Researcher: The target is a HIT domain-containing protein from a Deltaproteobacteria bacterium.

Target sequence: MEYIKSDKSGECIFCDLRPELDRDHLVLHRGQHVFVLLNRYPYSAGHLLVAPYAHGACLEELELEVRSDLMARIADGARVLKHAYRCDGLNIGANVGTASGAGYPDHLHFHIVPRWSGDTNFMTVVGETSVIPQHVERIFDELVAGFQELSAS

Starting binder: SKEYVKKFMKMPQEDLPKLLASLEEELLETAAIYMDLEASGAPPEEIKYYYDRANEIAAQIRAAREVFLIIIFAPHLYNQ

Structure prediction before any mutation:
């Protein structure tokens, strides 16, 4: 899924994402200690990544304030996705350490992935397909607006 | 179904998004044909054909979505 590699110097894909380039990097929202971005691959189906600004692999070594902000931004992501896509559920988690198969194990990040019920009735799937936009730019704009609305309330 | 999940697990990862997009387009087309045939009072066998085909496409879409979850949360199991 995430086959695009950083250069061989070990440059981190989550580090030093300048705010003026947030649209280019698909950064949806910035909290005090963590940020939320839309995963470009594969395919903009509402797959969110939530990561601290600080480079580090270990959840248990984060300061409490950072861990608290991390959970708060994960909850924000869940609310925005449920509103935008009317999903029936979410899978939320992180792959920690190389044994987990993580693509970028040196910088902790959580995935949020929307899910719909397992009913195979085609009318249900048609409804699901009609809600999810096919273009990453539209998905980005809709989700950014969702985070902005959440902040304004 | 389990059969579609097993099939899609063997595909190159870069092919899955194109497959999913193609299945989604085909579903919308097939569902539209079904609805037109039903509204026009077409023969029951023809209506059933498209109804069954639409459900088969939907099953493939759901299987592809399950494979994406495996890629994200259990990538060590993918393409084994």

Modeller: All structures and binding effects here are computed estimates, which experiments would have to confirm.

Researcher: What happens with M35R, A54K and F68L in the binder?

Modeller: The variant scores far below the starting design and has no reliable pose. Binder Ala54 sat against target Phe122, and Phe68 against target Tyr43, while Met35 only grazed target Met123. A long, charged lysine may fit poorly beside Phe122, though the edits cannot be judged separately.

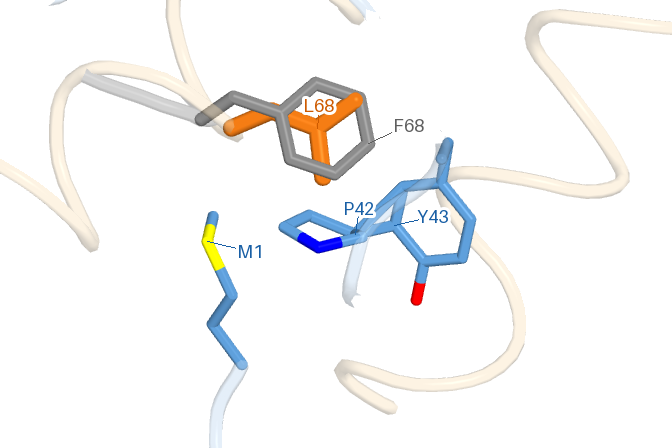
F68L overlaid on the earlier pose near target Pro42 and Tyr43, with the old side chain gray, the new one orange and target residues blue. The close-ups each come from a single predicted structure, whose polar contacts are dashed; the text follows the consensus of the predictions, so the two can differ.

Researcher: And P17K, A54E, N55D and F68W?

Modeller: These are predicted to be strongly deleterious, leaving the placement uncertain. Binder Pro17 and Phe68 both touched target Tyr43. Ala54 and Asn55 lay against target Phe122, with Asn55 hydrogen bonding to its backbone. Two carboxylates beside that nonpolar ring could be costly, and aspartate lacks the amide's donor group.

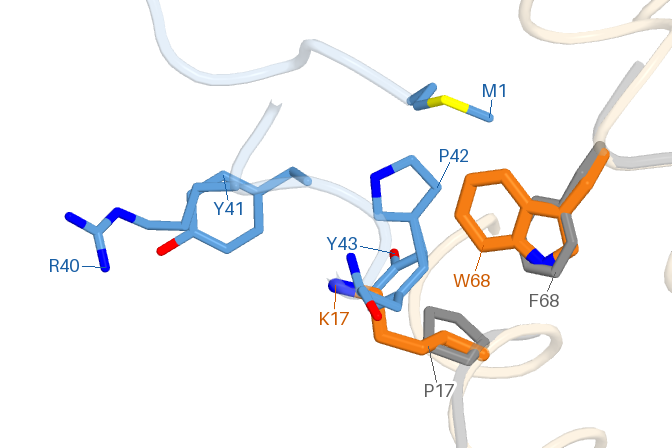
F68W and P17K overlaid on the earlier pose near target Tyr41, Pro42 and Tyr43.

Researcher: What about A21F, Y51H and A64V?

Modeller: The modelled interface improves, making this the best design so far. Binder Phe21 brushes target Pro133, where alanine had no lasting contact. His51 meets target Phe122 as tyrosine did, Val64 stays clear of the target, and Arg62 loses contact with target Gly118. These small shifts do not explain the gain.

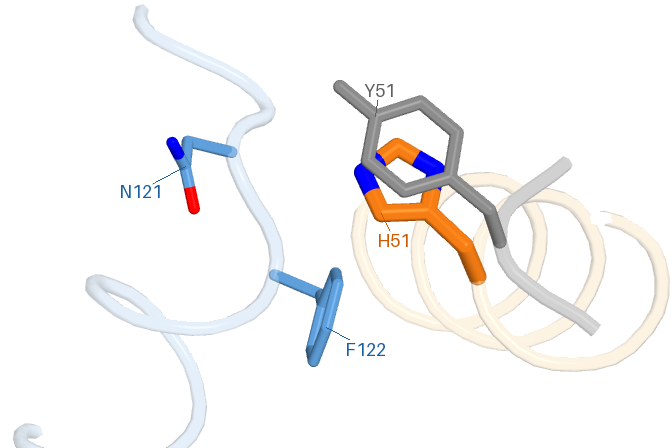
Y51H beside target Asn121 and Phe122.

Researcher: With those edits kept, how do F21L, A31G, R62K and F73H fare?

Modeller: They underperform badly in silico, and no dependable pose emerges. Binder Ala31 touched target Phe122, Arg62 formed a salt bridge with target Glu128, and Phe73 covered target Asn91, Gly93, His111 and Val113. Glycine may loosen helix 2, and the more polar histidine may suit that strand surface less well.

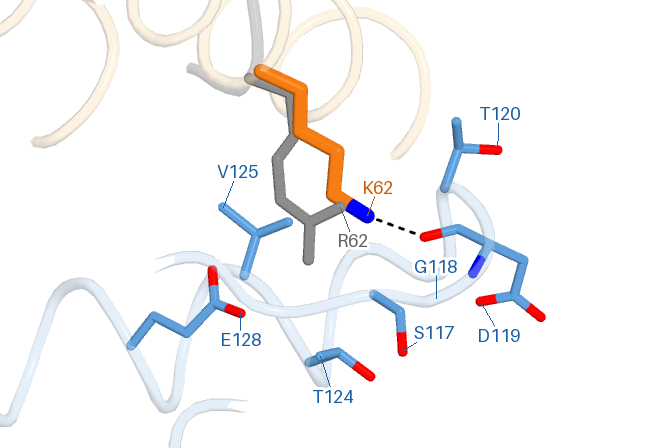
R62K near target Ser117, Asp119, Val125 and Glu128.

Researcher: Next are H51L, A54L, I72N and H76Q.

Modeller: The modelled interface deteriorates sharply, with no clear pose. Binder Ile72 nestled against target His47, His111 and Val113, so asparagine probably sacrifices nonpolar packing. His76 had a hydrogen bond to the backbone of target Ser100. Both leucines border target Phe122, and the one replacing Ala54 may crowd it.

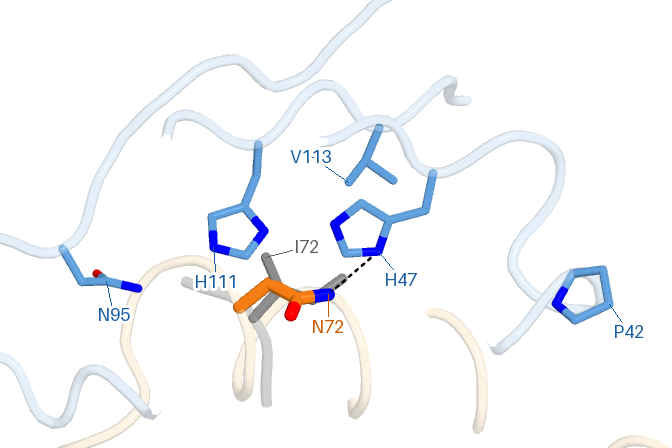
I72N near target His47, Asn95, His111 and Val113.

Researcher: What do A58R, E66D and F73L do?

Modeller: The variant scores far below the best design so far and cannot be placed reliably. Binder Ala58 faced target Phe122 and Val125, a nonpolar spot for a charged arginine. Aspartate may be too short for Glu66's salt bridge to target Arg115, and leucine lacks Phe73's flat ring.

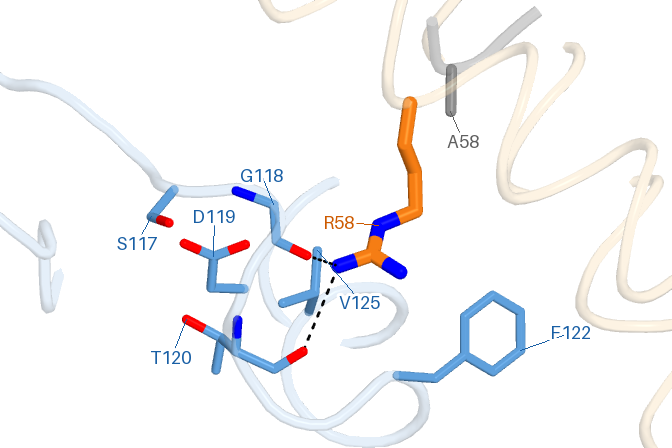
A58R near target Thr120, Phe122 and Val125.

Researcher: How about P17L, F21Y, E24A and F73R?

Modeller: The prediction is strongly deleterious, with no settled pose. Binder Pro17 rested on target Tyr41 and Tyr43, and Glu24 on target Thr129, which alanine may not reach. Arginine at 73 could also bring an unwelcome charge close to target Arg115.

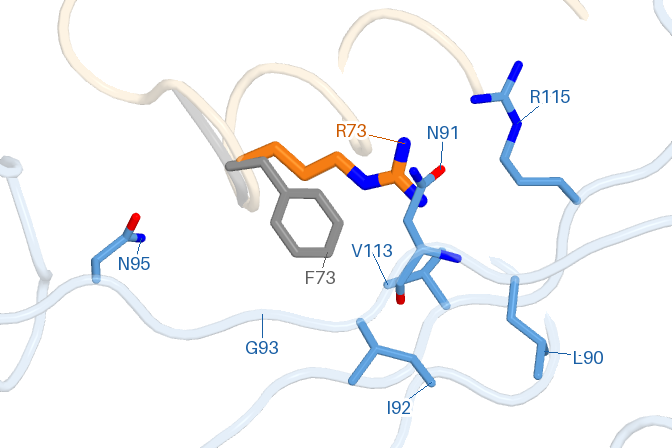
F73R overlaid on the earlier pose near target Asn91, Gly93, Val113 and Arg115.

Researcher: And E24L, R65D and F73P?

Modeller: This variant underperforms in silico, and its pose is uncertain. Binder Arg65 paired with target Glu128, so aspartate would turn attraction into repulsion. Proline removes the ring at 73 and may distort the end of helix 3.

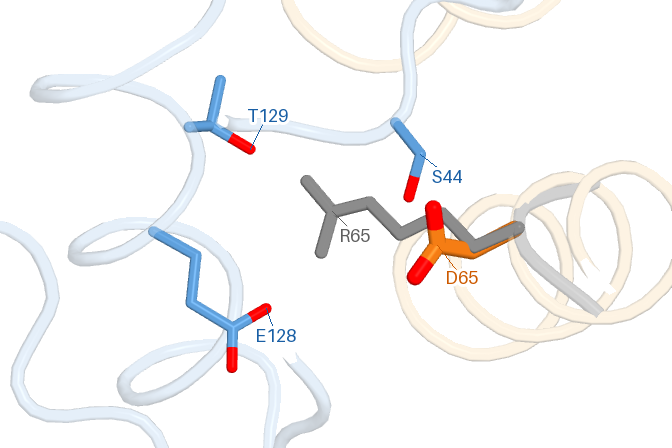
R65D overlaid on the earlier pose near target Ser44, Glu128 and Thr129.

Researcher: What comes of L28A, A31G, F68Y and F73K?

Modeller: The modelled interface deteriorates greatly, leaving no trustworthy pose. Binder Leu28 lay on target Val126 and Thr129, and Ala31 on Phe122, so shrinking both probably thins the packing from helix 2. Tyrosine adds a hydroxyl where Phe68 met target Pro42 and Tyr43, while lysine replaces Phe73's ring with a flexible, charged chain.

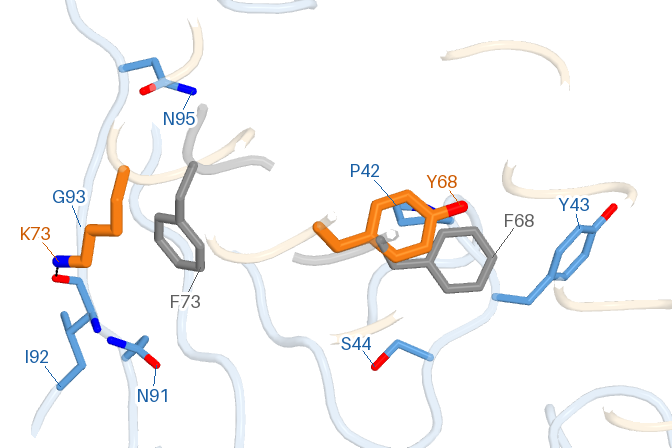
F73K and F68Y near target Pro42, Tyr43, Asn91 and Gly93.

Researcher: Suppose L28A comes with A58L, F68I and I72K.

Modeller: That scores far below the best design so far, without a reliable placement. Binder Lys72 would put a charge where isoleucine met target His47, His111 and Val113, and Leu28 and Phe68 both lose bulk. The effect of leucine at 58, facing target Phe122 and Val125, cannot be separated from these.

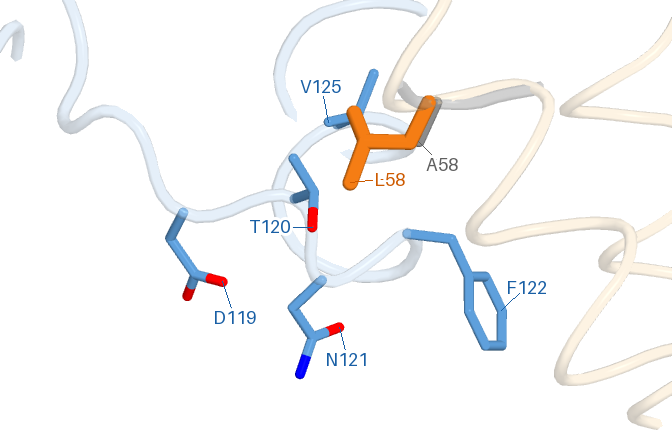
A58L overlaid on the earlier pose near target Thr120, Phe122 and Val125.

Researcher: What about L27R, A54R and E66L?

Modeller: They are predicted to be highly deleterious, and the pose is unresolved. Binder Leu27 touched target Phe122, Val125 and Val126, and Ala54 also met Phe122. Two arginines would be hard to bury there. Leucine also cannot form Glu66's salt bridge with target Arg115.

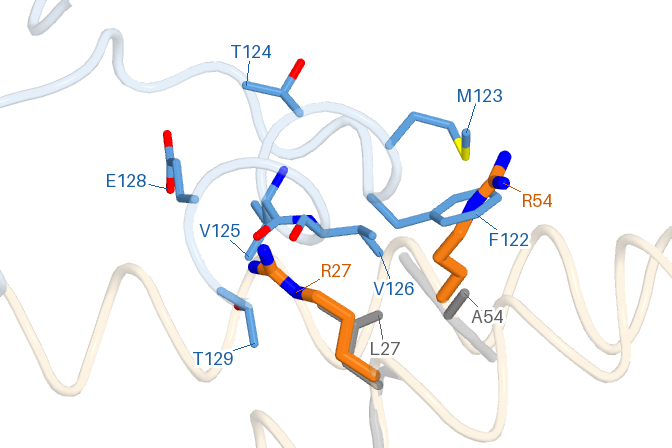
L27R and A54R overlaid on the earlier pose near target Phe122, Val125 and Val126.

Researcher: How do A59T, R65V, L69V and P75M compare?

Modeller: They underperform by a wide margin in silico, with no dependable pose. Binder Ala59 had no lasting target contact, Leu69 touched target Val113 and Arg115, and Pro75 touched Gly101. Val65 cannot keep the salt bridge to target Glu128, and three new beta-branched residues may strain helix 3.

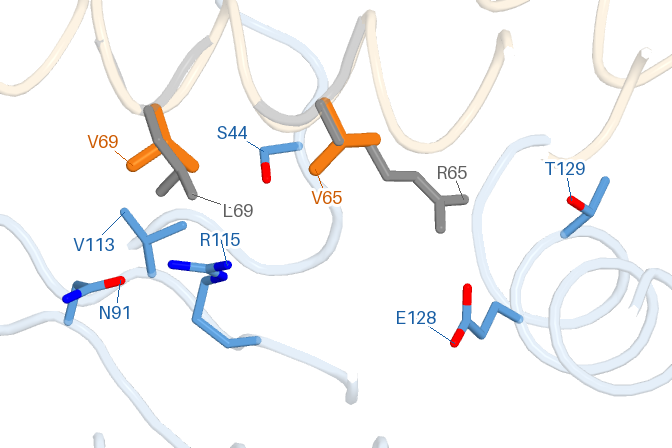
R65V and L69V overlaid on the earlier pose near target Val113, Arg115 and Glu128.

Researcher: And H51W, A58L and R62L?

Modeller: The combination is predicted to be neutral and is not kept. Binder Trp51 extends beyond target Phe122 to Asn121 and Met123, and Leu58 adds Thr120 and Asn121, so position 58 can take a larger side chain. Leu62 only grazes target Ser117, giving up arginine's backbone hydrogen bonds and its salt bridge to Glu128. Binder Leu27 and Ile61 also slip off target Val125. Gains and losses may cancel.

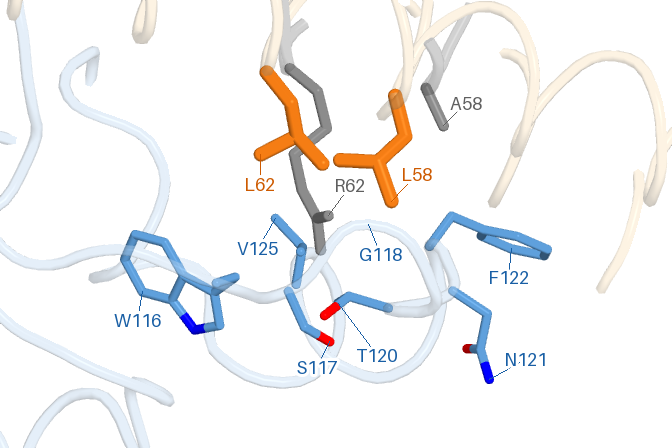
R62L and A58L near target Ser117, Thr120, Phe122 and Val125.

Researcher: What happens with F21M, I61E and F73Y?

Modeller: The variant scores below the best design so far. Binder Met21 just reaches target Val131. Tyr73 keeps phenylalanine's contacts and adds hydrogen bonds to the backbone of target Asn91 and His111. Glu61 still meets target Val125, but now sets a charge against a nonpolar side chain. That, or the cost of burying the hydroxyl, may outweigh the new bonds.

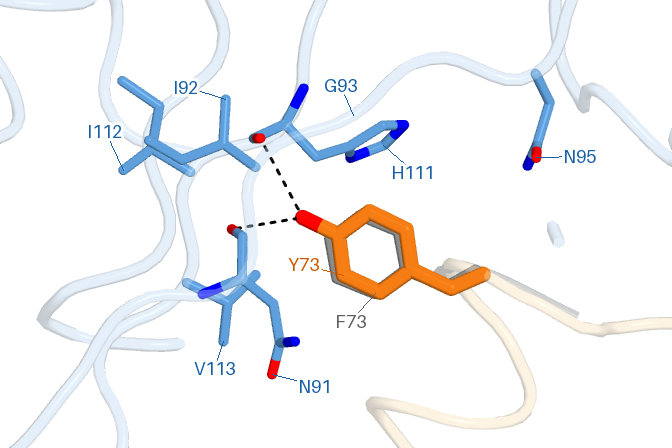
F73Y near target Asn91, Gly93, His111 and Val113.

Researcher: What about F21Y, M35D and R62I?

Modeller: The modelled interface holds about level, so the best design so far stays. Binder Tyr21 rests on target Gln134. Asp35 loses methionine's contact with target Met123, which binder Tyr34 picks up. Ile62 gives up arginine's polar bonds but lies against target Gly118, Thr120 and Val125. Again, Arg62's salt bridge appears replaceable.

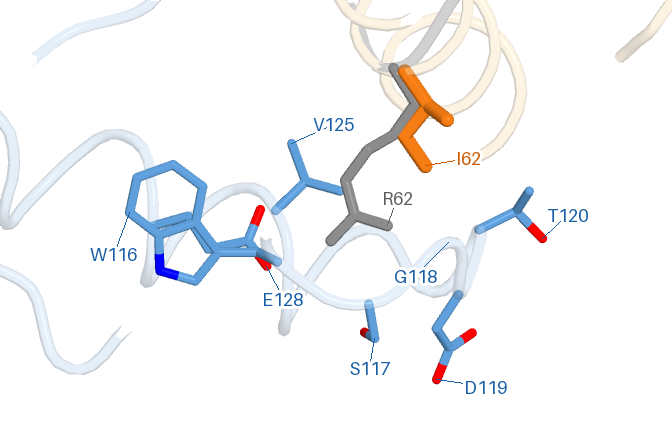
R62I near target Gly118, Thr120, Val125 and Glu128.

Researcher: How do P17I, H51Y, N55Q and L69T fare?

Modeller: They outperform the best design so far by a large margin in silico and are carried forward. Binder Ile17 keeps target Tyr41 but leaves Tyr43, and the restored Tyr51 still meets Phe122. Gln55 preserves the hydrogen bond to Phe122's backbone and also reaches Asn121. Thr69 touches target Val113 and Arg115 more lightly than leucine did. Elsewhere, binder Leu28 gains target Ile132 and Phe73 gains Ile92. The binder may be seated better overall, but no single edit can take the credit.

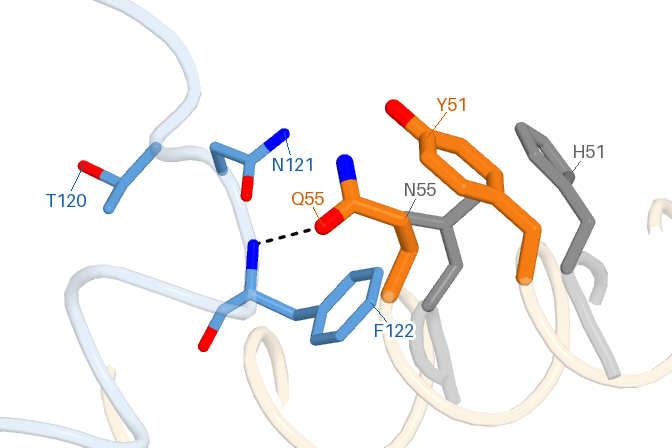
N55Q and H51Y near target Thr120, Asn121 and Phe122.

Researcher: From there, what do F21Y, A58G and F73Q do?

Modeller: The modelled interface deteriorates severely, with no clear pose. Binder Phe21 had settled against target Tyr3 and Val131. Glycine removes Ala58's methyl from target Phe122 and Val125, and glutamine puts a polar group where Phe73 covered the strands. F21Y appeared in a neutral variant earlier, so the other edits are likelier causes.

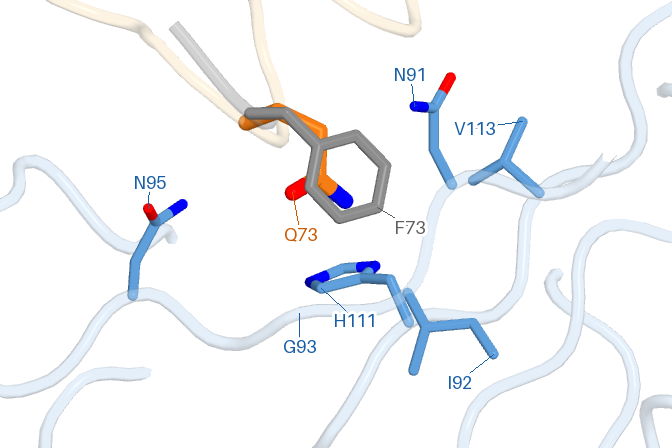
F73Q near target Asn91, Ile92, Gly93, His111 and Val113.

Researcher: Which design is best overall?

Modeller: The one carrying P17I, A21F, N55Q, A64V and L69T. It scores far above the start, and its interface is predicted with confidence.

Final binder: SKEYVKKFMKMPQEDLIKLLFSLEEELLETAAIYMDLEASGAPPEEIKYYYDRAQEIAAQIRAVREVFTIIIFAPHLYNQ

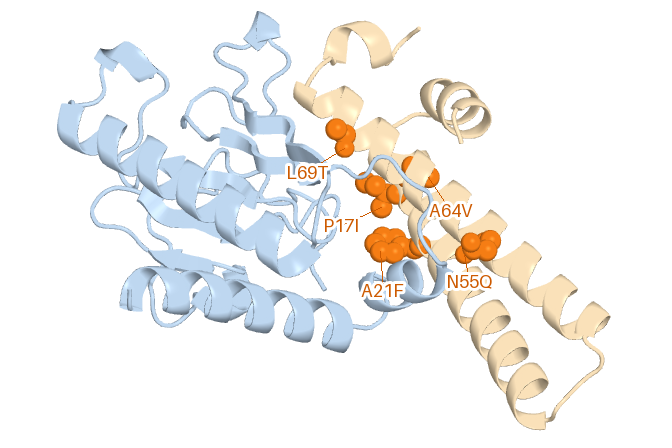
The final complex, with the target pale blue, the binder pale orange and side chains that differ from the start as orange spheres.

Researcher: What does this target want from a binder?

Modeller: The predictions favor nonpolar cover for two patches. Around target Phe122, Val125 and Val126, the binder uses Leu27, Ala31, Tyr34, Tyr51, Ala54, Ala58 and Ile61, with Gln55's amide bonding to the backbone. On the strands bearing target Gly93, His111 and Val113, it uses Ile72 and Phe73. Every variant replacing Phe73 or enlarging Ala54 scores lower, though always alongside other edits.

At the edges, the favored design has nonpolar side chains at binder positions 17, 21, 28 and 68, with Arg65 paired to target Glu128 and Glu66 to target Arg115. Positions 51 and 62 look more forgiving, and 58 can accept leucine. The predictions argue against charges in the nonpolar patches, glycine in the contacting helices, and breaking the salt bridges at 65 and 66.